Researcher: The target is a DUF4286 family protein from Planctomycetota, with this sequence: MTRIFYAVTATLPDEQTAREYLAWLEDGHVDAVIDAGAHSGMIVRLDPGAPGMVPGCPGGAAPGSPRPRVETQYVFATRERFDRYVQRDAPALRADGLKRFPPERGIVFARRTGVIV

The starting design is a 68-residue minibinder: QLTVNLSGVESLEEALRAAVRYLLSLPNAQRAVFNFEVGGIEYKHYITREYAEEEEEEIEEEEEEEEQ

Modelled complex:
């Protein structure tokens, strides 16, 4: 059976927002994704060395100012479990996150999926 | 909910093995969260017993292959 990797990287506008996002992740969100079919999760505070360059970046970040990045990584035991999560549970969980962390707060989400070999 | 702080781990591989082995050493534990730091990066790893059992089989296979 093919295991599926799924990751959400959040780029936050400042450290206070990153702490709020981490607290929200830890206060039930990761558990909800596990309840929805993931059988592991990992929260990672990424290196602050991500580019501080700001061509076209809204929100007034200066060049060289680091923006904190937090990534959650999940493993699903099968593609069927992952597809079910995407169809059944992900819309509500994503909506909940966007309600608290809408783009107007300066948070940017990126998502990736892959097959674990 | 079981939360464990791992100290003294020097690699992600070491931390993941320790987490799996610790959860499996507790026959009634179904989930656990492991906090650790490697290379200045903080991790919080949530695992289920099902995941840990699958990982333990994979770890043992890798160790056997290295002996060849």
């Amino acid at each position: 059976m093919t295991r599926i990797f799924y990751a959400v990287t959040a780029t936050l506008p400042d450290e206070q927002t990153a702490r709020e996002y981490l607290a929200w992740l830890e206060d039930g969100h990761v558990d909800a994704v596990i309840d929805a079919g993931a059988h592991s999760g990992m929260i990672v505070r990424l290196d602050p060395g991500a580019p501080g360059m700001v061509p076209g970046c809204p929100g007034g970040a200066a060049p060289g100012s680091p923006r904190p990045r937090v990534e959650t990584q999940y493993v699903f035991a099968t593609r069927e479990r992952f597809d079910r999560y995407v169809q059944r549970d992900a819309p509500a969980l994503r909506a909940d996150g966007l309600k608290r962390f809408p783009p107007e707060r300066g948070i940017v989400f990126a998502r990736r999926t892959g097959v674990i070999v | 909910q079981l939360t464990v702080n791992l100290s003294g781990v020097e690699s992600l591989e070491e931390a993941l093995r320790a987490a799996v082995r610790y959860l499996l050493s507790l026959p009634n534990a179904q989930r656990a969260v492991f906090n650790f730091e490697v290379g200045g990066i903080e991790y919080k790893h949530y695992i289920t017993r099902e995941y840990a059992e699958e990982e333990e089989e994979e770890i043992e296979e890798e160790e056997e292959e290295e002996e060849q």

How does it sit on the target?

Modeller: Its third strand pairs with a target strand, with binder Glu42, Lys44, Tyr46 and Thr48 making backbone hydrogen bonds to target Arg45, Ile43, Gly41 and His39, respectively. Side chains pack along this seam, and binder Arg31, Glu50, Glu55 and Glu58 add salt bridges. These structures, like every gain, loss or neutral result we discuss, are computed rather than measured. Each mutant is compared with the parent, meaning the best design so far.

Researcher: What does Tyr46Met do to the binder?

Modeller: It is predicted to bind far more weakly. Tyr46 lies against target Val30 and Ile34 on a helix, and Gly41 and Ile43 on the paired strand. The mutant has no reliable placement, suggesting that a flexible methionine cannot replace the broad ring.

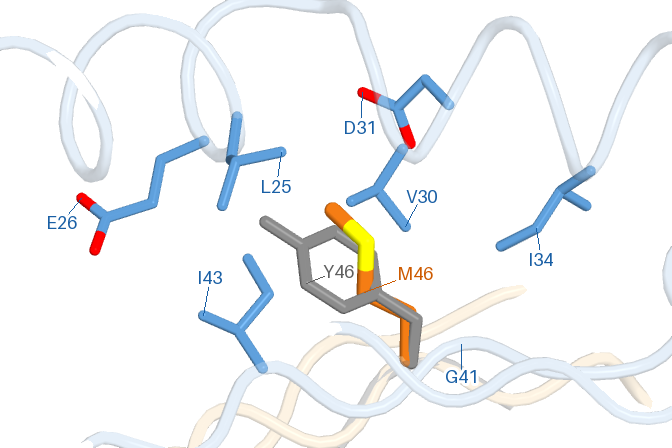
Tyr46Met, with the old side chain gray, the new one orange and target residues blue, including Val30, Ile34 and Ile43. Dashes in these pictures mark polar contacts in a single prediction; the text counts only contacts that most of the models share.

Researcher: And Gln1Glu, at the binder's tip?

Modeller: Predicted affinity is about the same. Glutamine only grazes target Asp31. Glutamate puts a like charge nearby, which a loose chain end can probably accommodate. The parent stays.

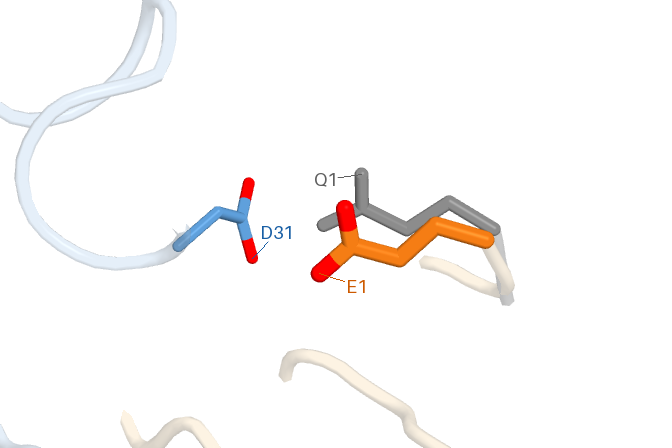
Gln1Glu beside target Asp31.

Researcher: What about His45Tyr, Tyr46His and Arg49Lys together?

Modeller: That mutant is a far poorer predicted binder, with no dependable bound arrangement. In the parent, His45 hydrogen-bonds to the backbone of target Gly41 and touches Met42, while binder Arg49, in the second helix, has no steady partner. A smaller, more polar ring at 46 could be responsible, but the swaps are not separated.

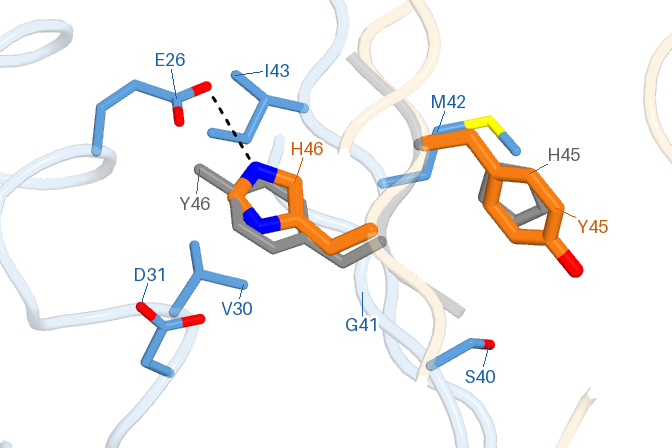
Tyr46His and His45Tyr near target Val30, Gly41, Met42 and Ile43.

Researcher: How does Leu2Pro fare?

Modeller: It is predicted to bind more tightly and becomes the parent. Neither residue at this loop position holds onto the target, and binder His45 loses its hydrogen bond to target Gly41, so the contacts do not explain the gain.

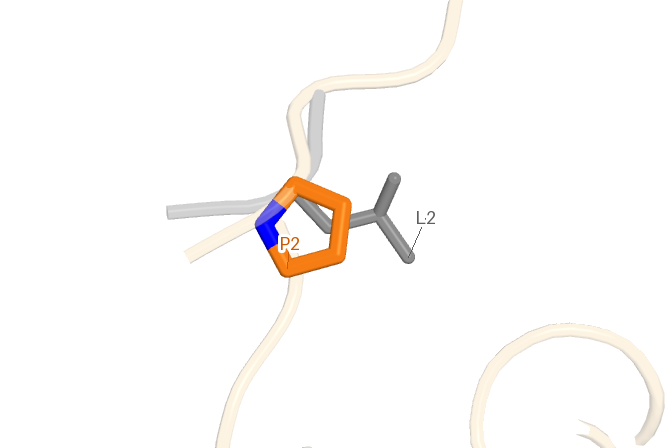
Leu2Pro, with no target residue close enough to draw.

Researcher: And Glu54Ala, in the second helix?

Modeller: This swap is expected to enhance affinity, and it is carried forward with Leu2Pro. Glutamate only skims target Arg3 and His39, and alanine makes no lasting contact. Alanine's preference for helices may help.

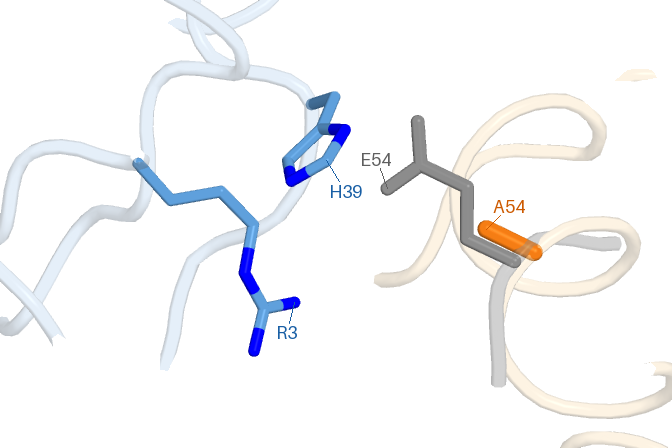
Glu54Ala near target Arg3 and His39.

Researcher: What happens with Ile41Glu, His45Trp and Tyr46Trp, all on the third strand?

Modeller: Together they are predicted to be very harmful. Glu41 brings a negative charge near target Asp47, which isoleucine only brushed. Trp45 still meets target Met42, and Trp46 keeps much of tyrosine's packing while hydrogen-bonding to target Asp31. Binder Lys44 gains a salt bridge to target Glu26 but stops packing against Ile43, and binder Glu42 loses its backbone bond. The strand pairing may be strained, though no single swap can be blamed.

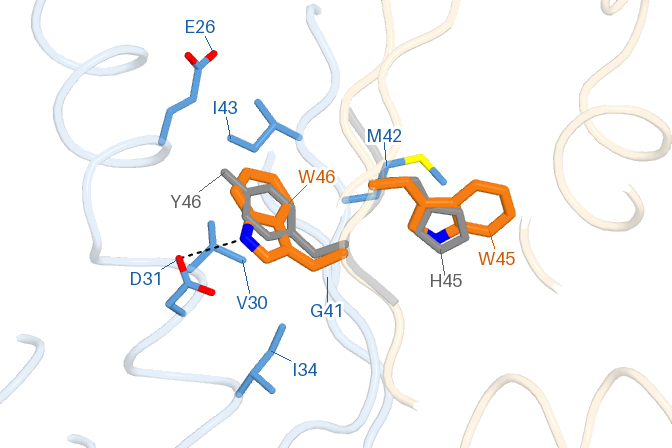
Tyr46Trp and His45Trp with target residues including Val30, Asp31, Ile34 and Met42.

Researcher: And His45Trp with Glu50His and Tyr51Trp?

Modeller: The mutant is predicted to bind much more weakly and cannot be placed with confidence. In the parent's second helix, Glu50 pairs with target Arg81, and Tyr51 rests on target His39 and Ser40. Removing that charge while enlarging two rings may spoil the fit.

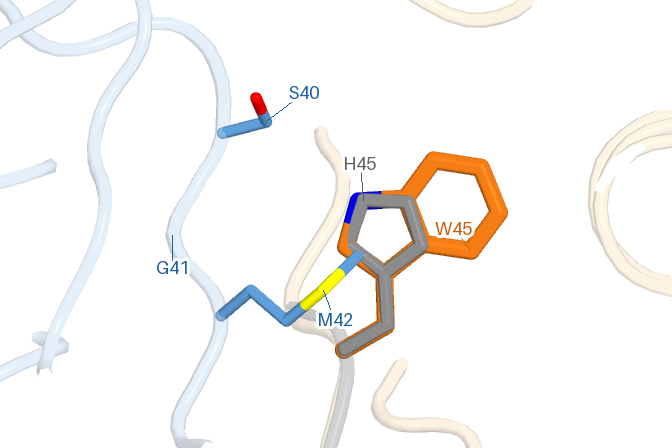
His45Trp beside target Ser40, Gly41 and Met42.

Researcher: What does Glu42Gln do?

Modeller: It is predicted to be harmless, without a gain, and is not kept. The backbone bond to target Arg45 gives way to light contact with target Ile43, Val44 and Arg45, so this end of the pairing seems to tolerate some loosening.

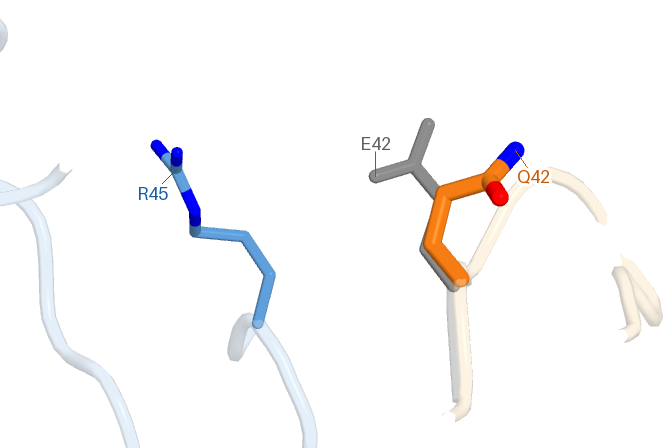
Glu42Gln beside target Arg45.

Researcher: What about His45Trp alone?

Modeller: It gives a poorer predicted binder. Either ring lies against target Met42, but with tryptophan, binder Glu42 loses its backbone bond to target Arg45. Glu42Gln loses that bond without penalty, so the extra bulk probably costs something beyond it.

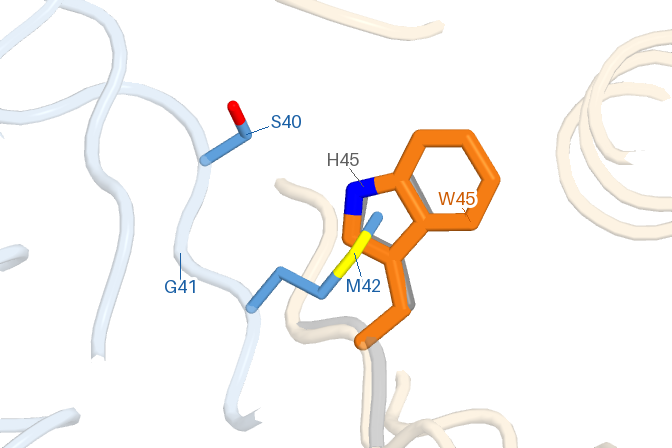
His45Trp against target Ser40, Gly41 and Met42.

Researcher: And Ile41His?

Modeller: Expected affinity hardly changes, so the parent stands. Isoleucine grazes target Val44, Arg45 and Asp47, whereas histidine leans on Asp47 and hydrogen-bonds to it. Binder Glu42 again loses its backbone bond. A new hydrogen bond need not mean a net gain.

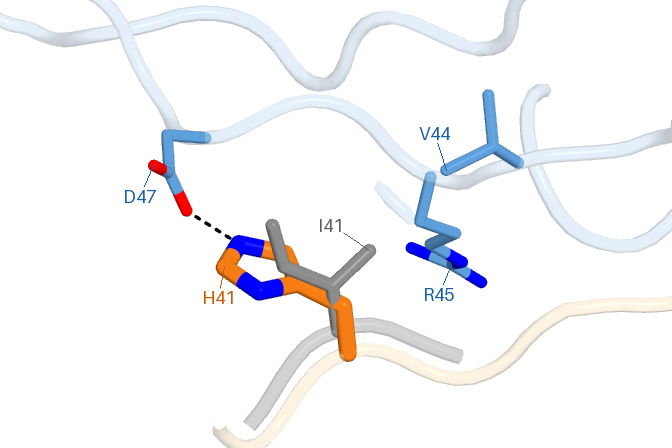
Ile41His near target Val44, Arg45 and Asp47.

Researcher: How do Tyr43Ile, His45Asn and Tyr51Ser fare together?

Modeller: They are expected to reduce affinity sharply. Ile43 keeps target Met42 but loses Val44, and Asn45 scarcely reaches that methionine. Ser51 hydrogen-bonds to the backbone of target His39 but gives up target Ser40. Replacing three rings with smaller side chains probably leaves the target strand poorly covered.

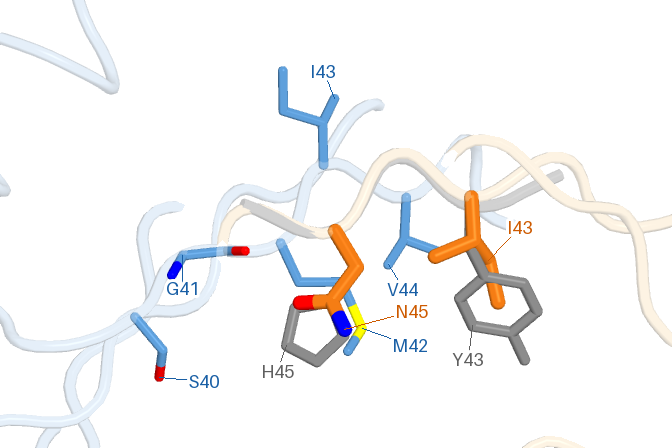
Tyr43Ile and His45Asn along target Ser40 to Val44.

Researcher: What about Arg31Ser, on the binder's second strand?

Modeller: This mutant is a much poorer predicted binder. Arginine forms salt bridges with target Asp31 and Asp35 and lies against Ile34. Short, neutral serine does none of this. Binder His45 regains its bond to target Gly41, apparently too little to offset losing the acidic patch.

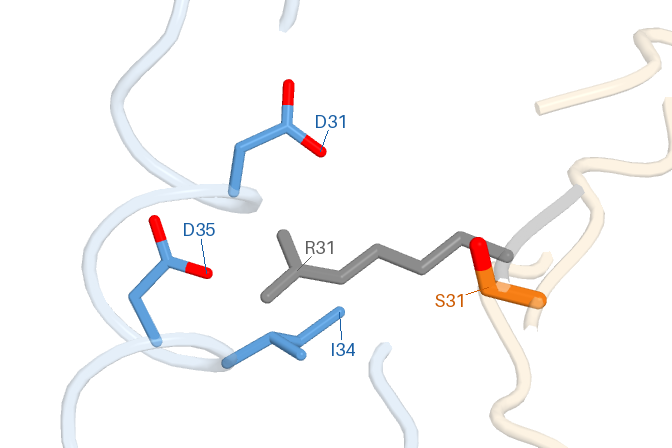
Arg31Ser facing target Asp31, Ile34 and Asp35.

Researcher: And Tyr43Thr?

Modeller: The swap is predicted to be highly harmful, leaving no trustworthy docking. Tyrosine covers target Met42 and Val44. Threonine generally suits strands, but is probably too small to cover this hydrophobic pair.

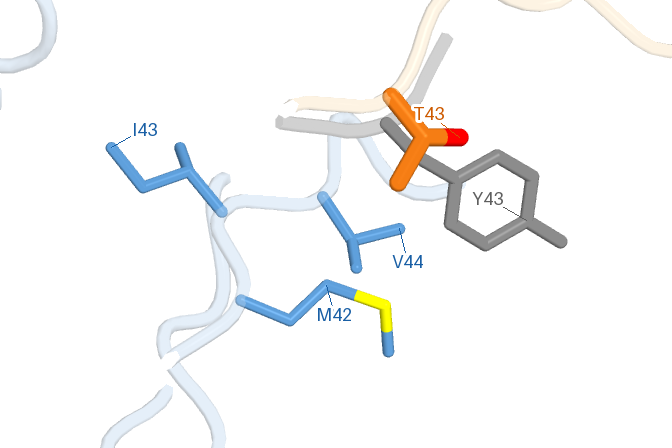
Tyr43Thr beside target Met42, Ile43 and Val44.

Researcher: What does Thr48Tyr do?

Modeller: It is expected to reduce affinity greatly. Threonine nestles against target His39, bonding to its backbone through both main chain and side chain. No convincing complex emerges with tyrosine, whose hydroxyl likely sits too far out to do the same job.

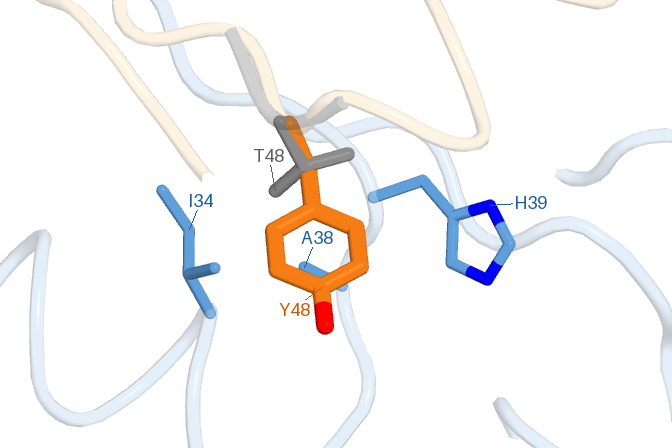
Thr48Tyr near target Ile34, Ala38 and His39.

Researcher: Suppose Glu42Leu, Lys44Asn and His45Phe come together?

Modeller: Binding is predicted to be far weaker. Leu42 loses the backbone bond to target Arg45. Asn44 retains lysine's contacts with target Ile43 and hydrogen-bonds to Glu26 instead of packing against it, while Phe45 still meets target Met42. These modest changes do not readily explain so large a drop.

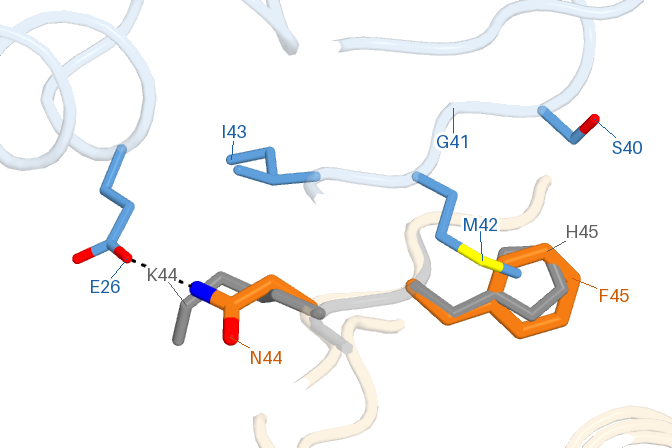
Lys44Asn and His45Phe near target Glu26, Met42 and Ile43.

Researcher: And Glu14Gln, Ile47Met and Glu57Pro?

Modeller: This is a better predicted binder, and all three swaps join the parent. Positions 14, in the first helix, and 57, in a loop, have no steady target contact before or after, and strand position 47 still just brushes target His39. Elsewhere, binder Phe36 now meets target Met42, and His45 recovers its bond to target Gly41. The benefit may be indirect, and cannot be assigned to one swap.

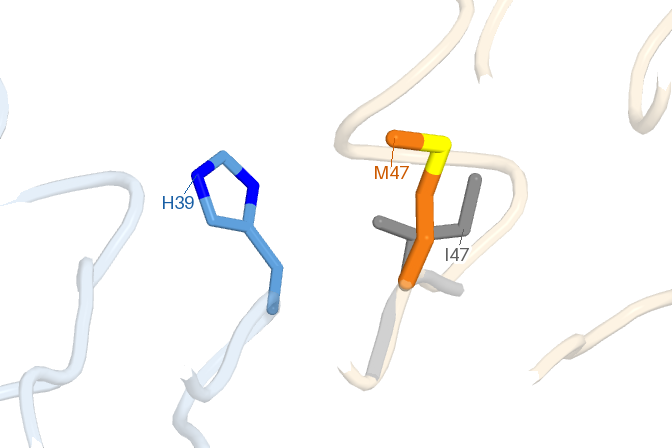
Ile47Met beside target His39.

Researcher: What does Glu42Gln do in this parent?

Modeller: Again it is predicted to be harmless, with no advantage, and glutamate stays. This time both residues make the backbone bond to target Arg45, and the negative charge appears dispensable.

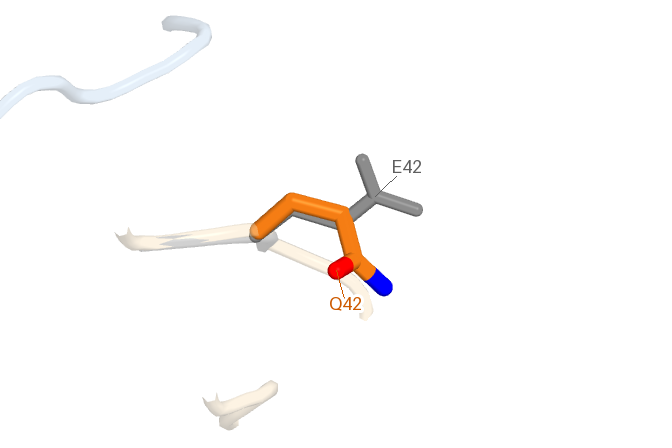
Glu42Gln, with no target residue near enough to show.

Researcher: And Glu42Arg?

Modeller: That is predicted to bind more weakly. The backbone bond goes, leaving glancing contacts with target Ile43, Val44 and Arg45. Since neutral glutamine is tolerated with or without the bond, a positive charge near target Arg45 may be the trouble.

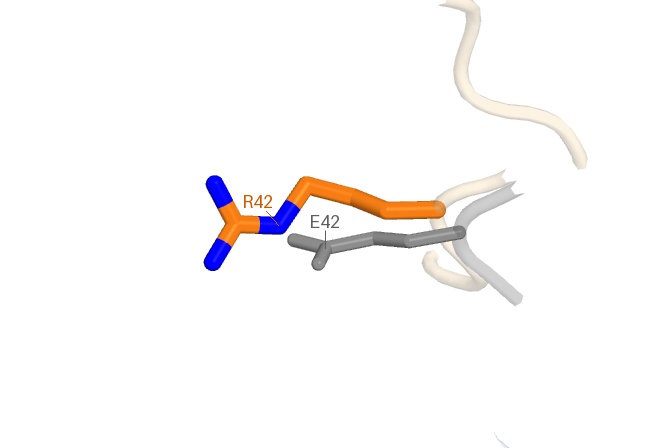
Glu42Arg, with no target residue within drawing range.

Researcher: How about Leu12Phe, Lys44His and Tyr46Leu?

Modeller: The combination is expected to reduce affinity steeply. Phe12, in the first helix, meets target Met42 more fully than leucine did, and His44 keeps lysine's contacts. Leu46 holds its backbone bond and reaches the target helix, but no longer packs against target Gly41 or Ile43. Binder Thr48 gains contact with target Ile34, while the Phe36 contact and His45 hydrogen bond disappear. Losing the ring at 46 is a plausible cause, given Tyr46Met, though it is not isolated here.

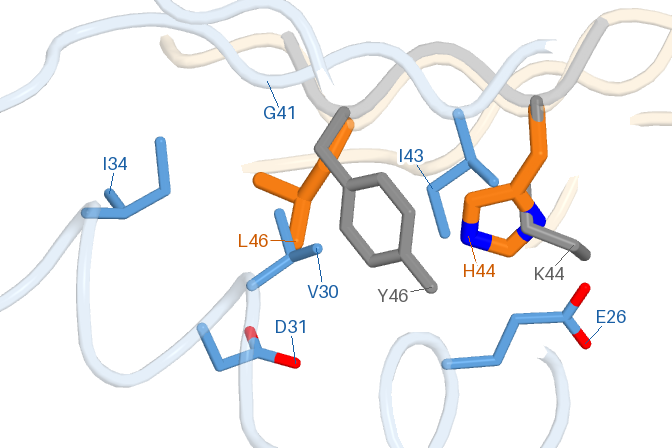
Tyr46Leu and Lys44His near target Glu26, Val30, Ile34 and Ile43.

Researcher: Which design is best overall?

Modeller: The one carrying Leu2Pro, Glu14Gln, Ile47Met, Glu54Ala and Glu57Pro. It is a far better predicted binder than the start, with a confidently modelled interface. Its sequence is: QPTVNLSGVESLEQALRAAVRYLLSLPNAQRAVFNFEVGGIEYKHYMTREYAEAEEPEIEEEEEEEEQ

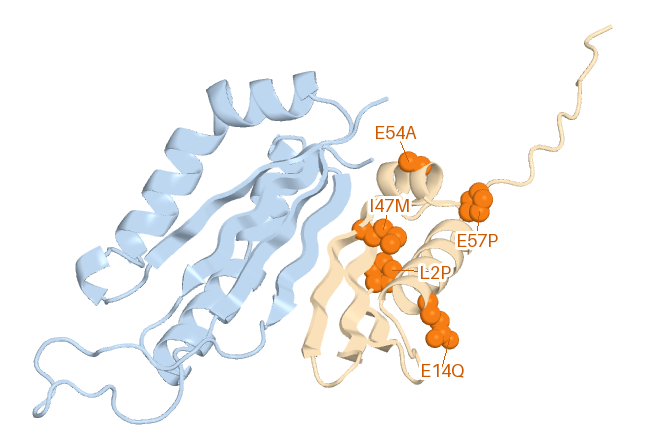
The final complex, with the target pale blue, the binder pale orange and side chains that differ from the start as orange spheres.

Researcher: So what does this target want from a binder?

Modeller: The predictions favor a strand paired along target His39 to Arg45. On it, they favor tyrosine at 46 to span the target's helix and strand, tyrosine at 43 over target Met42 and Val44, compact threonine at 48, and histidine over tryptophan at 45. Binder Arg31 supplies a long, positive side chain for target Asp31 and Asp35. Binder Lys44, Glu50 and Tyr51 also look worth keeping, though they change only in combinations.

The predictions disfavor shrinking the tyrosines at 43 and 46, adding bulk at 45 or 48, removing the arginine at 31, or introducing one at 42. The predicted gains come from positions with little or no target contact, with the central side chains left intact.